The target is thiamine kinase from Stappiaceae.

Target sequence: MQSNPDLRAVLGEVLSAERKDGLSNQVLRITAQKGVFFLRIGQAGSEALVDRFAESHNLQLAADLGVAVPPVFMDPDSGLLLTRALETRLAGKTDFPDKLGQELARLHKSKLRFEGEINPHKTYAALRKRISEALDSYPEMSLSKDVSAIVPKLDRLMADVGVQNQPVLVPSHGDLSEGNCLLANNRLWLIDWEFSGMADPCWDLAYAIQEIGFDADDERRFLNAYESGQHRNIDRAALEVMKARCDAISALWAVVQLIDRRDPATFGPFALERAARALKQKPV

Starting minibinder: MTIAEAEAELAELEAQIDEYMDRRAARGAKGPDSEENVRNDAILDAALDRYELVILFLLLGGGFNP

Structure prediction before any mutation:
């Protein structure tokens, strides 16, 4: 492993460091002479599958817009990302949906040109292909009966919902979970831009609703804030279709984790729950 | 600790982490209740903590006591 003299210069003397949540990317909280920082190191062996140059491009644009936590230092060759720790509080339920709607309206209206495209049909097809190849190559015992049964149901759902119009693509975050939204300095900051790209505006909206778990009141406030910032209404029928796509994709993604023999106690129930939610949604 | 010693420890930690991640994935729904699973989880967690500190030491070119 090569040392990084720019990292040492930015931090100064390191006083302590501690691991933060290590299941996907490796993140350290560093207490140093020049402040407190988060350093993402990345997971060994998975960095080659993420386009770190596209991430670097998109993150810098989002930071210049004021929606992303700005990188203090980023090296797309190594996958290192350093940010200052913000004095954060838990996302409050009282105004969090409103703030997220406002931030997404700013991002989507910004006319920024992100590298990469988020295309739900291509994403689903790629996951589906990996599943088909694995099932052809491995014994049927690699998936439980319940998990195996959801795949053809999701295929039918995706075929039935289709895509009717060619959407105008907007710069999009791509991975809006609650953990990627930080409340600091009385505003909302978005982190973890590694899946960002140009997308149908409904992708970020549906993803946030389904993955953060907005209830009906939260969703109404979120969408009202977004529409107010956009100065036009979103197509609510298109949004409901996108929610079903998000849940179907999340379910298949969990099936791929099971095929890779990753934590079946987590990903089995996750796949079933997301599939059940997708199949209960009735596209209008 | 020298850079060479840190690189050797990193390689050993990578192998340990891979082994214990595989053990965790293989145990299925029985979970961590057995004494062996509790012990294996503790070993994995300690290895992950140490691995990240050794990585930081190497990135800084030394001058940090992990």
């Amino acid at each position: 492993m090569q040392s990084n003299p720019d990292l040492r210069a930015v931090l100064g003397e390191v006083l302590s460091a501690e691991r933060k949540d290590g299941l996907s990317n490796q993140v350290l909280r560093i207490t140093a002479q020049k402040g407190v920082f988060f350093l993402r190191i990345g997971q060994a062996g998975s960095e080659a599958l993420v386009d770190r140059f596209a991430e670097s491009h998109n993150l810098q644009l989002a930071a210049d817009l004021g929606v992303a936590v700005p990188p203090v230092f980023m090296d797309p060759d190594s996958g290192l990302l350093l940010t200052r720790a913000l004095e954060t509080r838990l996302a409050g339920k009282t105004d969090f949906p409103d703030k997220l709607g406002q931030e997404l309206a700013r991002l989507h209206k910004s006319k920024l040109r992100f590298e990469g495209e988020i295309n739900p049909h291509k994403t689903y097809a790629a996951l589906r292909k990996r599943i088909s190849e694995a099932l052809d190559s491995y014994p049927e015992m690699s998936l439980s009966k319940d998990v195996s049964a959801i795949v053809p149901k999701l295929d039918r759902l995706m075929a039935d919902v289709g895509v009717q119009n060619q959407p105008v693509l907007v710069p999009s975050h791509g991975d809006l979970s609650e953990g990627n939204c930080l409340l600091a300095n009385n505003r909302l900051w978005l982190i973890d831009w590694e899946f960002s790209g140009m997308a149908d505006p409904c992708w970020d909206l549906a993803y946030a609703i389904q993955e953060i778990g907005f209830d009906a009141d939260d969703e109404r406030r979120f969408l009202n804030a977004y529409e107010s910032g956009q100065h036009r209404n979103i197509d609510r029928a298109a949004l409901e279709v996108m929610k079903a796509r998000c849940d179907a994709i999340s379910a298949l993604w969990a099936v791929v984790q099971l095929i890779d023999r990753r934590d079946p106690a987590t990903f089995g129930p996750f796949a079933l729950e997301r599939a059940a939610r997708a199949l209960k949604q009735k596209p209008v | 600790m020298t850079i060479a010693e840190a690189e050797a420890e990193l390689a050993e930690l990578e192998a340990q982490i891979d082994e214990y991640m595989d053990r965790r994935a293989a145990r299925g729904a029985k979970g961590p209740d057995s004494e062996e699973n509790v012990r294996n989880d503790a070993i994995l967690d300690a290895a992950l903590d140490r691995y990240e500190l050794v990585i930081l030491f190497l990135l800084l070119g030394g001058g940090f006591n992990p």

All structures and binding changes here are computational predictions, not observations.

Q: What do D45M and L48F, both in the binder's second helix, do to the starting design?

A: Predicted affinity is lower. At the start, binder L48 rests against target R19 and D45 grazes it. The variant cannot be placed reliably, so its contacts are unknown, but removing an acid near arginine and enlarging its neighbor could each be costly.

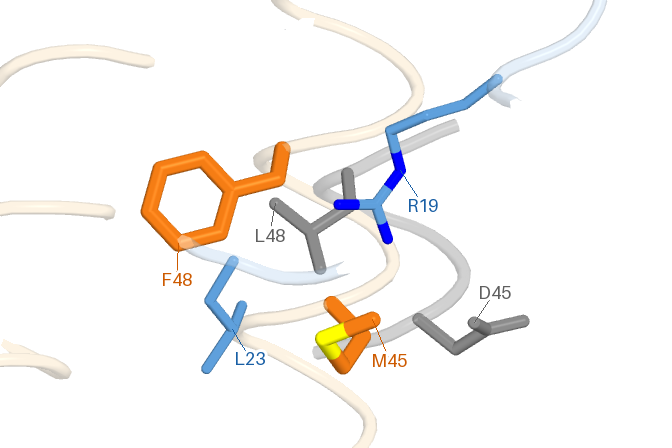
D45M and L48F, with old side chains in gray, new ones in orange, and target R19 and L23 in blue. Each close-up shows one of several predicted models, with close polar atoms joined by dashes; the discussion ignores those that don't recur across predictions.

Q: How does the design fare with E7M in the first helix and L59N in the second?

A: Predicted binding is weaker. Binder E7 only brushes target M1, whereas L59 nestles among target M1, L7 and L80, its backbone hydrogen-bonded to that of N4. The new arrangement is uncertain, though polar asparagine seems poorly suited to those greasy neighbors.

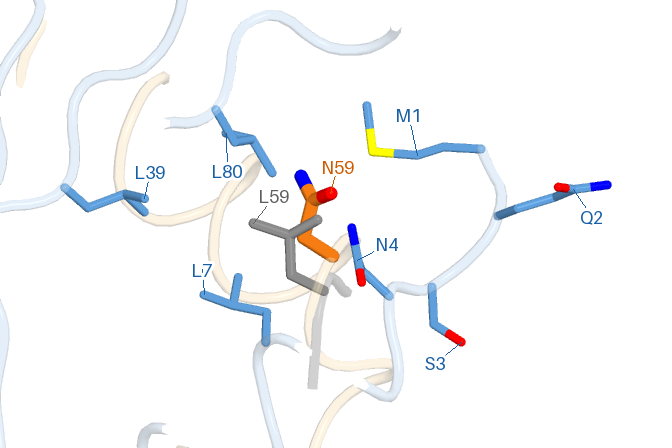
L59N beside target M1, N4, L7 and L80.

Q: What if E7A accompanies the second-helix swaps L56D and L60Y?

A: The step is computed to be unfavorable. Binder L56 lies against target L28 and I30, and binder L60 against target L7, R8 and V14. No trustworthy complex emerges for the variant. Burying aspartate's charge or fitting tyrosine's bulk may matter more than shortening the peripheral E7.

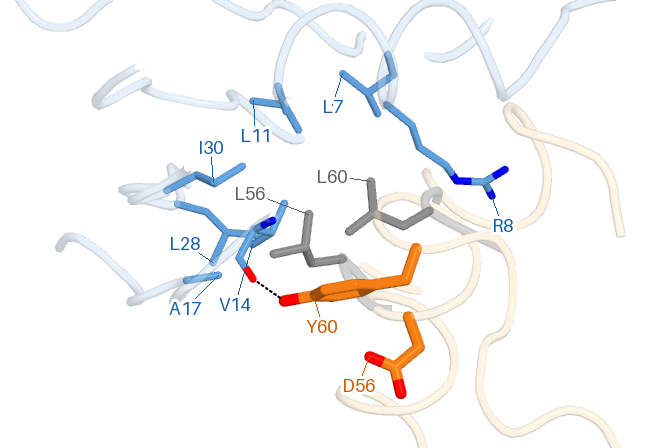
L60Y and L56D with target L7, R8, V14, L28 and I30.

Q: What follows from L58S and L59S, late in the second helix?

A: The pair lowers predicted affinity. Both leucines touch target M1, and L59 also reaches target L7 and L80. Where the serines would sit is unresolved, but small polar side chains probably cannot cover this hydrophobic patch.

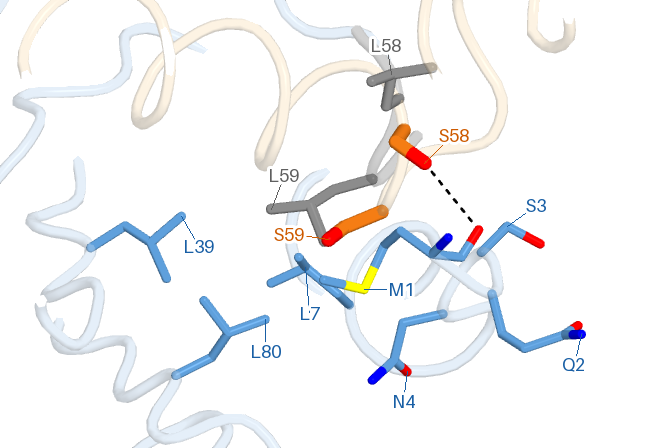
L59S and L58S near target M1, L7 and L80.

Q: How about L48D and Y51F in the second helix, with G61H in the loop after it?

A: Predicted binding is much weaker, and the starting design remains the running best. Binder L48 leans on target R19, while Y51 skims target Q26 and G61 skims target S3 and R8. Aspartate might look like a natural partner for arginine, but it gives up leucine's nonpolar surface. Without a dependable new structure, the cause stays open.

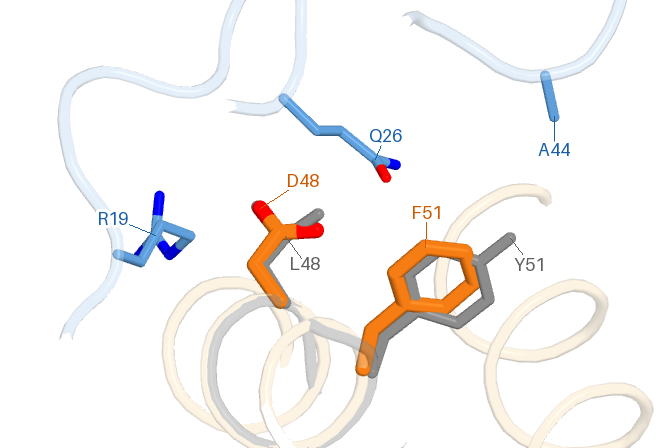
L48D and Y51F, overlaid on the earlier design's pose, with target R19, Q26 and A44.

Q: What happens with E52L in the second helix and F64W in the tail loop?

A: Predicted affinity is much higher, and both swaps enter the running best. Binder L52 meets the same target residues as the glutamate, R19, Q26 and L28, plausibly without the cost of burying a charge. The larger W64 keeps target V14 and adds A17. Elsewhere, binder D49 settles against target R19, and binder R24 gains contact with target L23 and a salt bridge to D263. Neither swap can be credited alone.

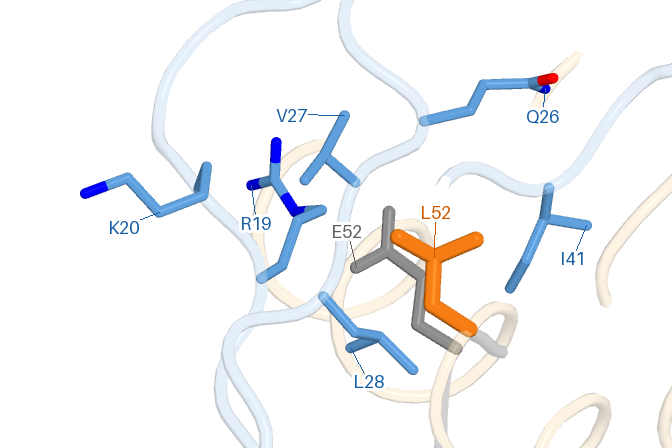
E52L among target R19, Q26 and L28.

Q: What is the effect of K30S, in the loop between the helices, with I55Q in the second helix?

A: Predicted affinity is essentially unchanged, and neither swap is kept. Serine loses the faint contact of binder K30 with target A265. Q55 touches target M1 and I41 as isoleucine does, and binder L59 now reaches I41 too. Glutamine's methylene groups may supply enough packing.

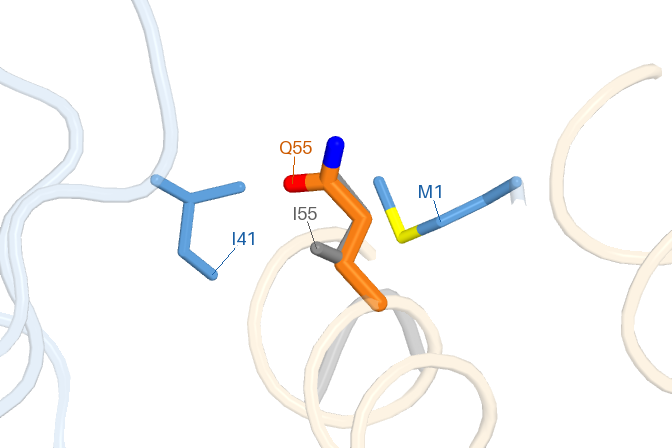
I55Q next to target M1 and I41.

Q: Where do E7G and the second-helix swaps L44Q and L60I lead?

A: They lead to weaker predicted binding. Binder I60 retains leucine's contacts with target L7, R8 and V14, but Q44 loses target L23, and G7 no longer grazes target M1. Binder R24 trades target L23 and D263 for a hydrogen bond to the R261 backbone. Uncovering L23, or loosening a helix with glycine, could explain the decline.

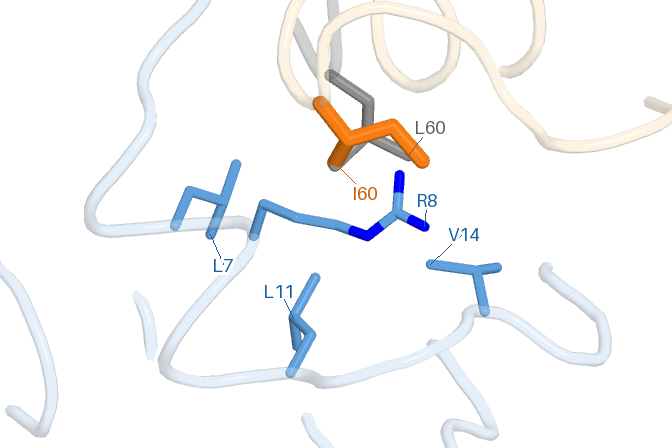
L60I with target L7, R8, L11 and V14.

Q: What comes of M21K in the first helix, together with L52E and L60Y?

A: This is computed to be strongly unfavorable, and the variant's placement is unclear. In the running best, binder M21 lightly touches target R261, which lysine might repel. L52E returns a charge to the vicinity of target L28, and L60Y may crowd target L7, R8 and V14. Any of these could contribute.

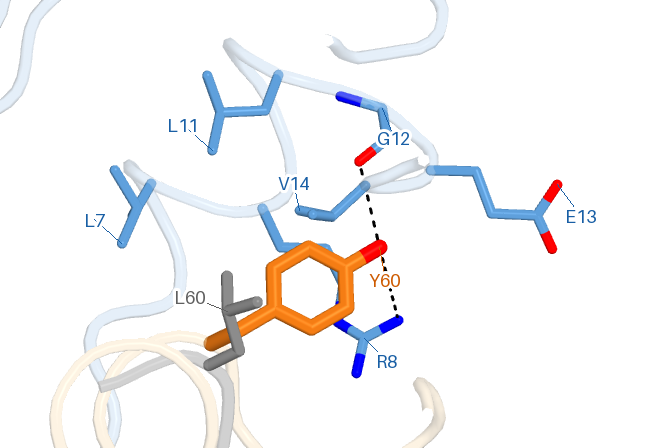
L60Y beside target L7, R8, L11 and V14.

Q: How does the running best respond to the adjacent swaps I55N and L56I?

A: Its predicted affinity becomes far lower. Binder I55 normally covers target M1 and I41, and L56 covers target L28 and I30; the new contacts cannot be established. Asparagine is shorter than the glutamine tolerated earlier, and isoleucine branches closer to the backbone than leucine, so reach and shape may both matter.

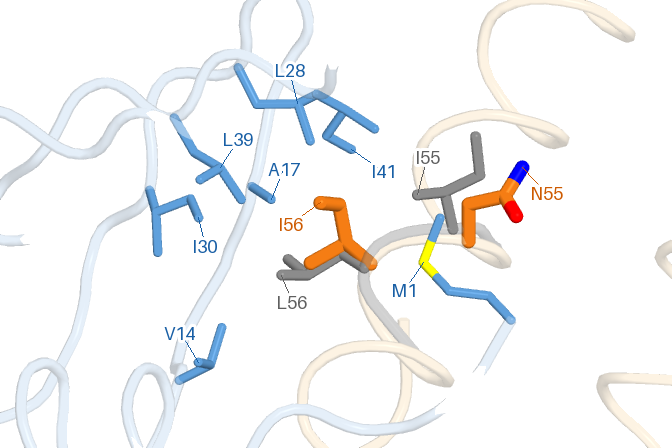
L56I and I55N with target M1, L28, I30 and I41.

Q: What about A47S and Y51K in the second helix, plus G63N in the tail?

A: Predicted binding is stronger, and all three swaps join the running best. Local contacts hardly explain why: binder position 47 stays clear of the target, K51 gains only a glancing touch on target Q26, and N63 brushes target R8 as glycine does. Farther off, binder D18 gains a salt bridge to target R261. Binder R24 loses its L23 contact and D263 salt bridge, and G62 its backbone hydrogen bond to target R8.

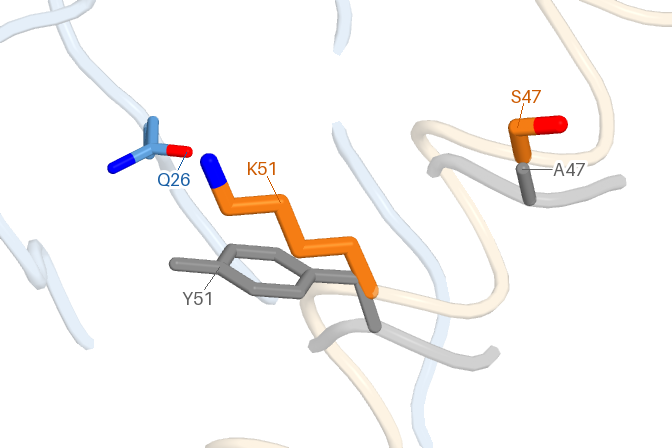
Y51K and A47S with target Q26.

Q: What results from G31D, between the helices, with L48K?

A: Predicted affinity is lower. Binder D31 loses glycine's slight contact with target A265. K48 still lies along target R19, but sets a positive charge beside another, a plausible penalty that leucine avoids.

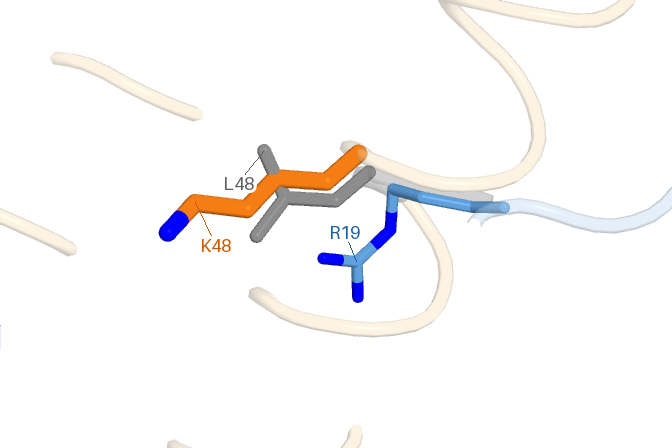
L48K beside target R19.

Q: How do L48I and L52Y play out in the second helix?

A: Predicted binding holds about level, so the running best stands. Binder I48 keeps target R19, while Y52 keeps target Q26 and L28 and exchanges R19 for I41. Binder D45 loses its salt bridge to R19, and I55 its contact with I41. New first-helix contacts with target R261 and P264 may compensate.

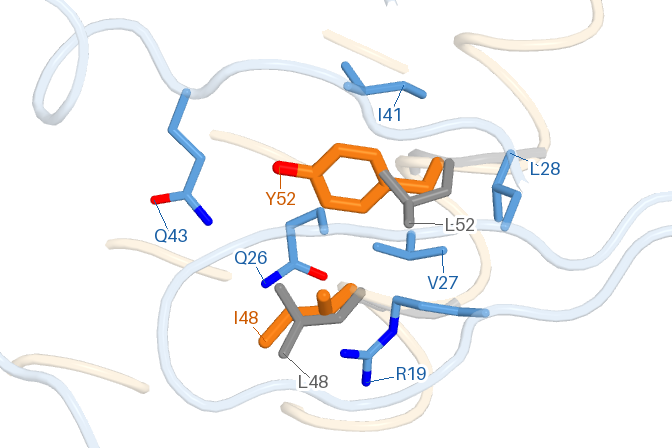
L52Y and L48I among target R19, Q26, L28 and I41.

Q: And if the second helix takes D45Q, L52F and L58K?

A: The step is computed to be roughly neutral and is not carried forward. Binder F52 adds target I41 and Q43 to leucine's contacts. However, Q45 gives up aspartate's salt bridge and backbone hydrogen bond to target R19, and K58 only skims target M1. Binder D18 and D22 lose their salt bridges to target R261, as R24 regains one to target D263. Gains and losses may cancel.

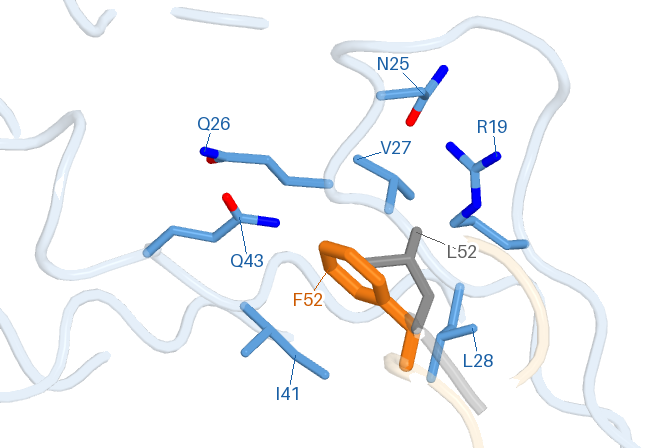
L52F with target R19, Q26, L28, I41 and Q43.

Q: What does L48K do when paired with A6G in the first helix?

A: The pair weakens predicted binding. Binder position 6 has no lasting target contact either way, though glycine could destabilize the helix. K48 again takes leucine's place against target R19, and a regained salt bridge from binder R24 to target D263 does not rescue the design. A repeated decline with a different partner swap points toward the lysine, without proving it.

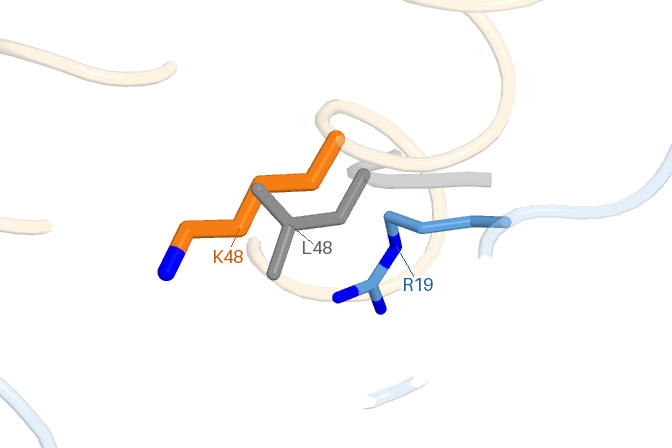
L48K alongside target R19.

Q: What do the first-helix swaps D22Q and A25S bring, along with I55L?

A: They bring lower predicted affinity. Binder L55 preserves contact with target M1 and I41. Q22 cannot keep aspartate's salt bridge to target R261, binder D18 loses its own, and position 25 shifts from target R261 to P264. A looser hold on R261 is a reasonable suspect, although an earlier step loses those bridges without net cost while gaining other contacts.

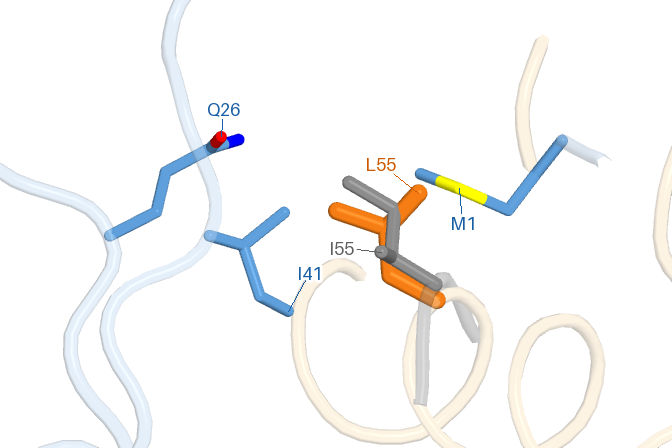
I55L with target M1, Q26 and I41.

The overall best design carries A47S, Y51K, E52L, G63N and F64W, and its predicted binding is much stronger than that of the start.

Final sequence: MTIAEAEAELAELEAQIDEYMDRRAARGAKGPDSEENVRNDAILDASLDRKLLVILFLLLGGNWNP

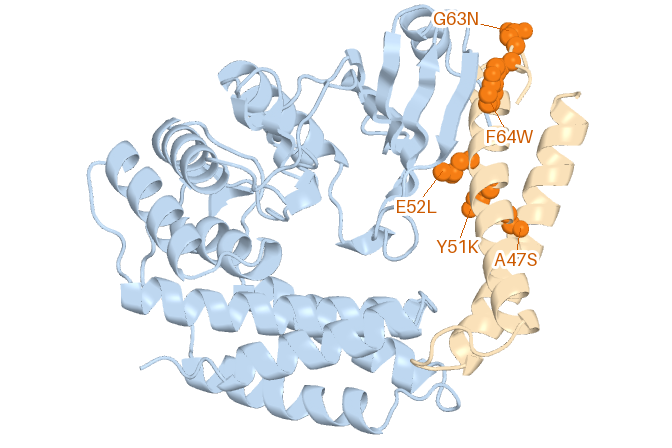
The whole final complex, with the target pale blue, the binder pale orange, and side chains that differ from the start as orange spheres.

For this target, the predictions favor a hydrophobic face on the binder's second helix: L56 against target L28 and I30, L59 against target M1, L7 and L80, and L60 against target L7, R8 and V14. Binder L53, I55 and L58 extend that face, with glutamine apparently tolerated at 55. Leucine at 52 and tryptophan at 64 are favored together, and aromatic rings also seem acceptable at 52.

Around target R19, the favored arrangement is an aliphatic side chain at binder position 48, with the acids D45 and D49 forming salt bridges. Binder D18 and D22 similarly pair with target R261, though these bridges appear replaceable. The predictions argue against lysine at 48, glutamate at 52, aspartate at 56, small polar residues at 59 and tyrosine at 60. Each of these warnings is an inference from swaps made in combination.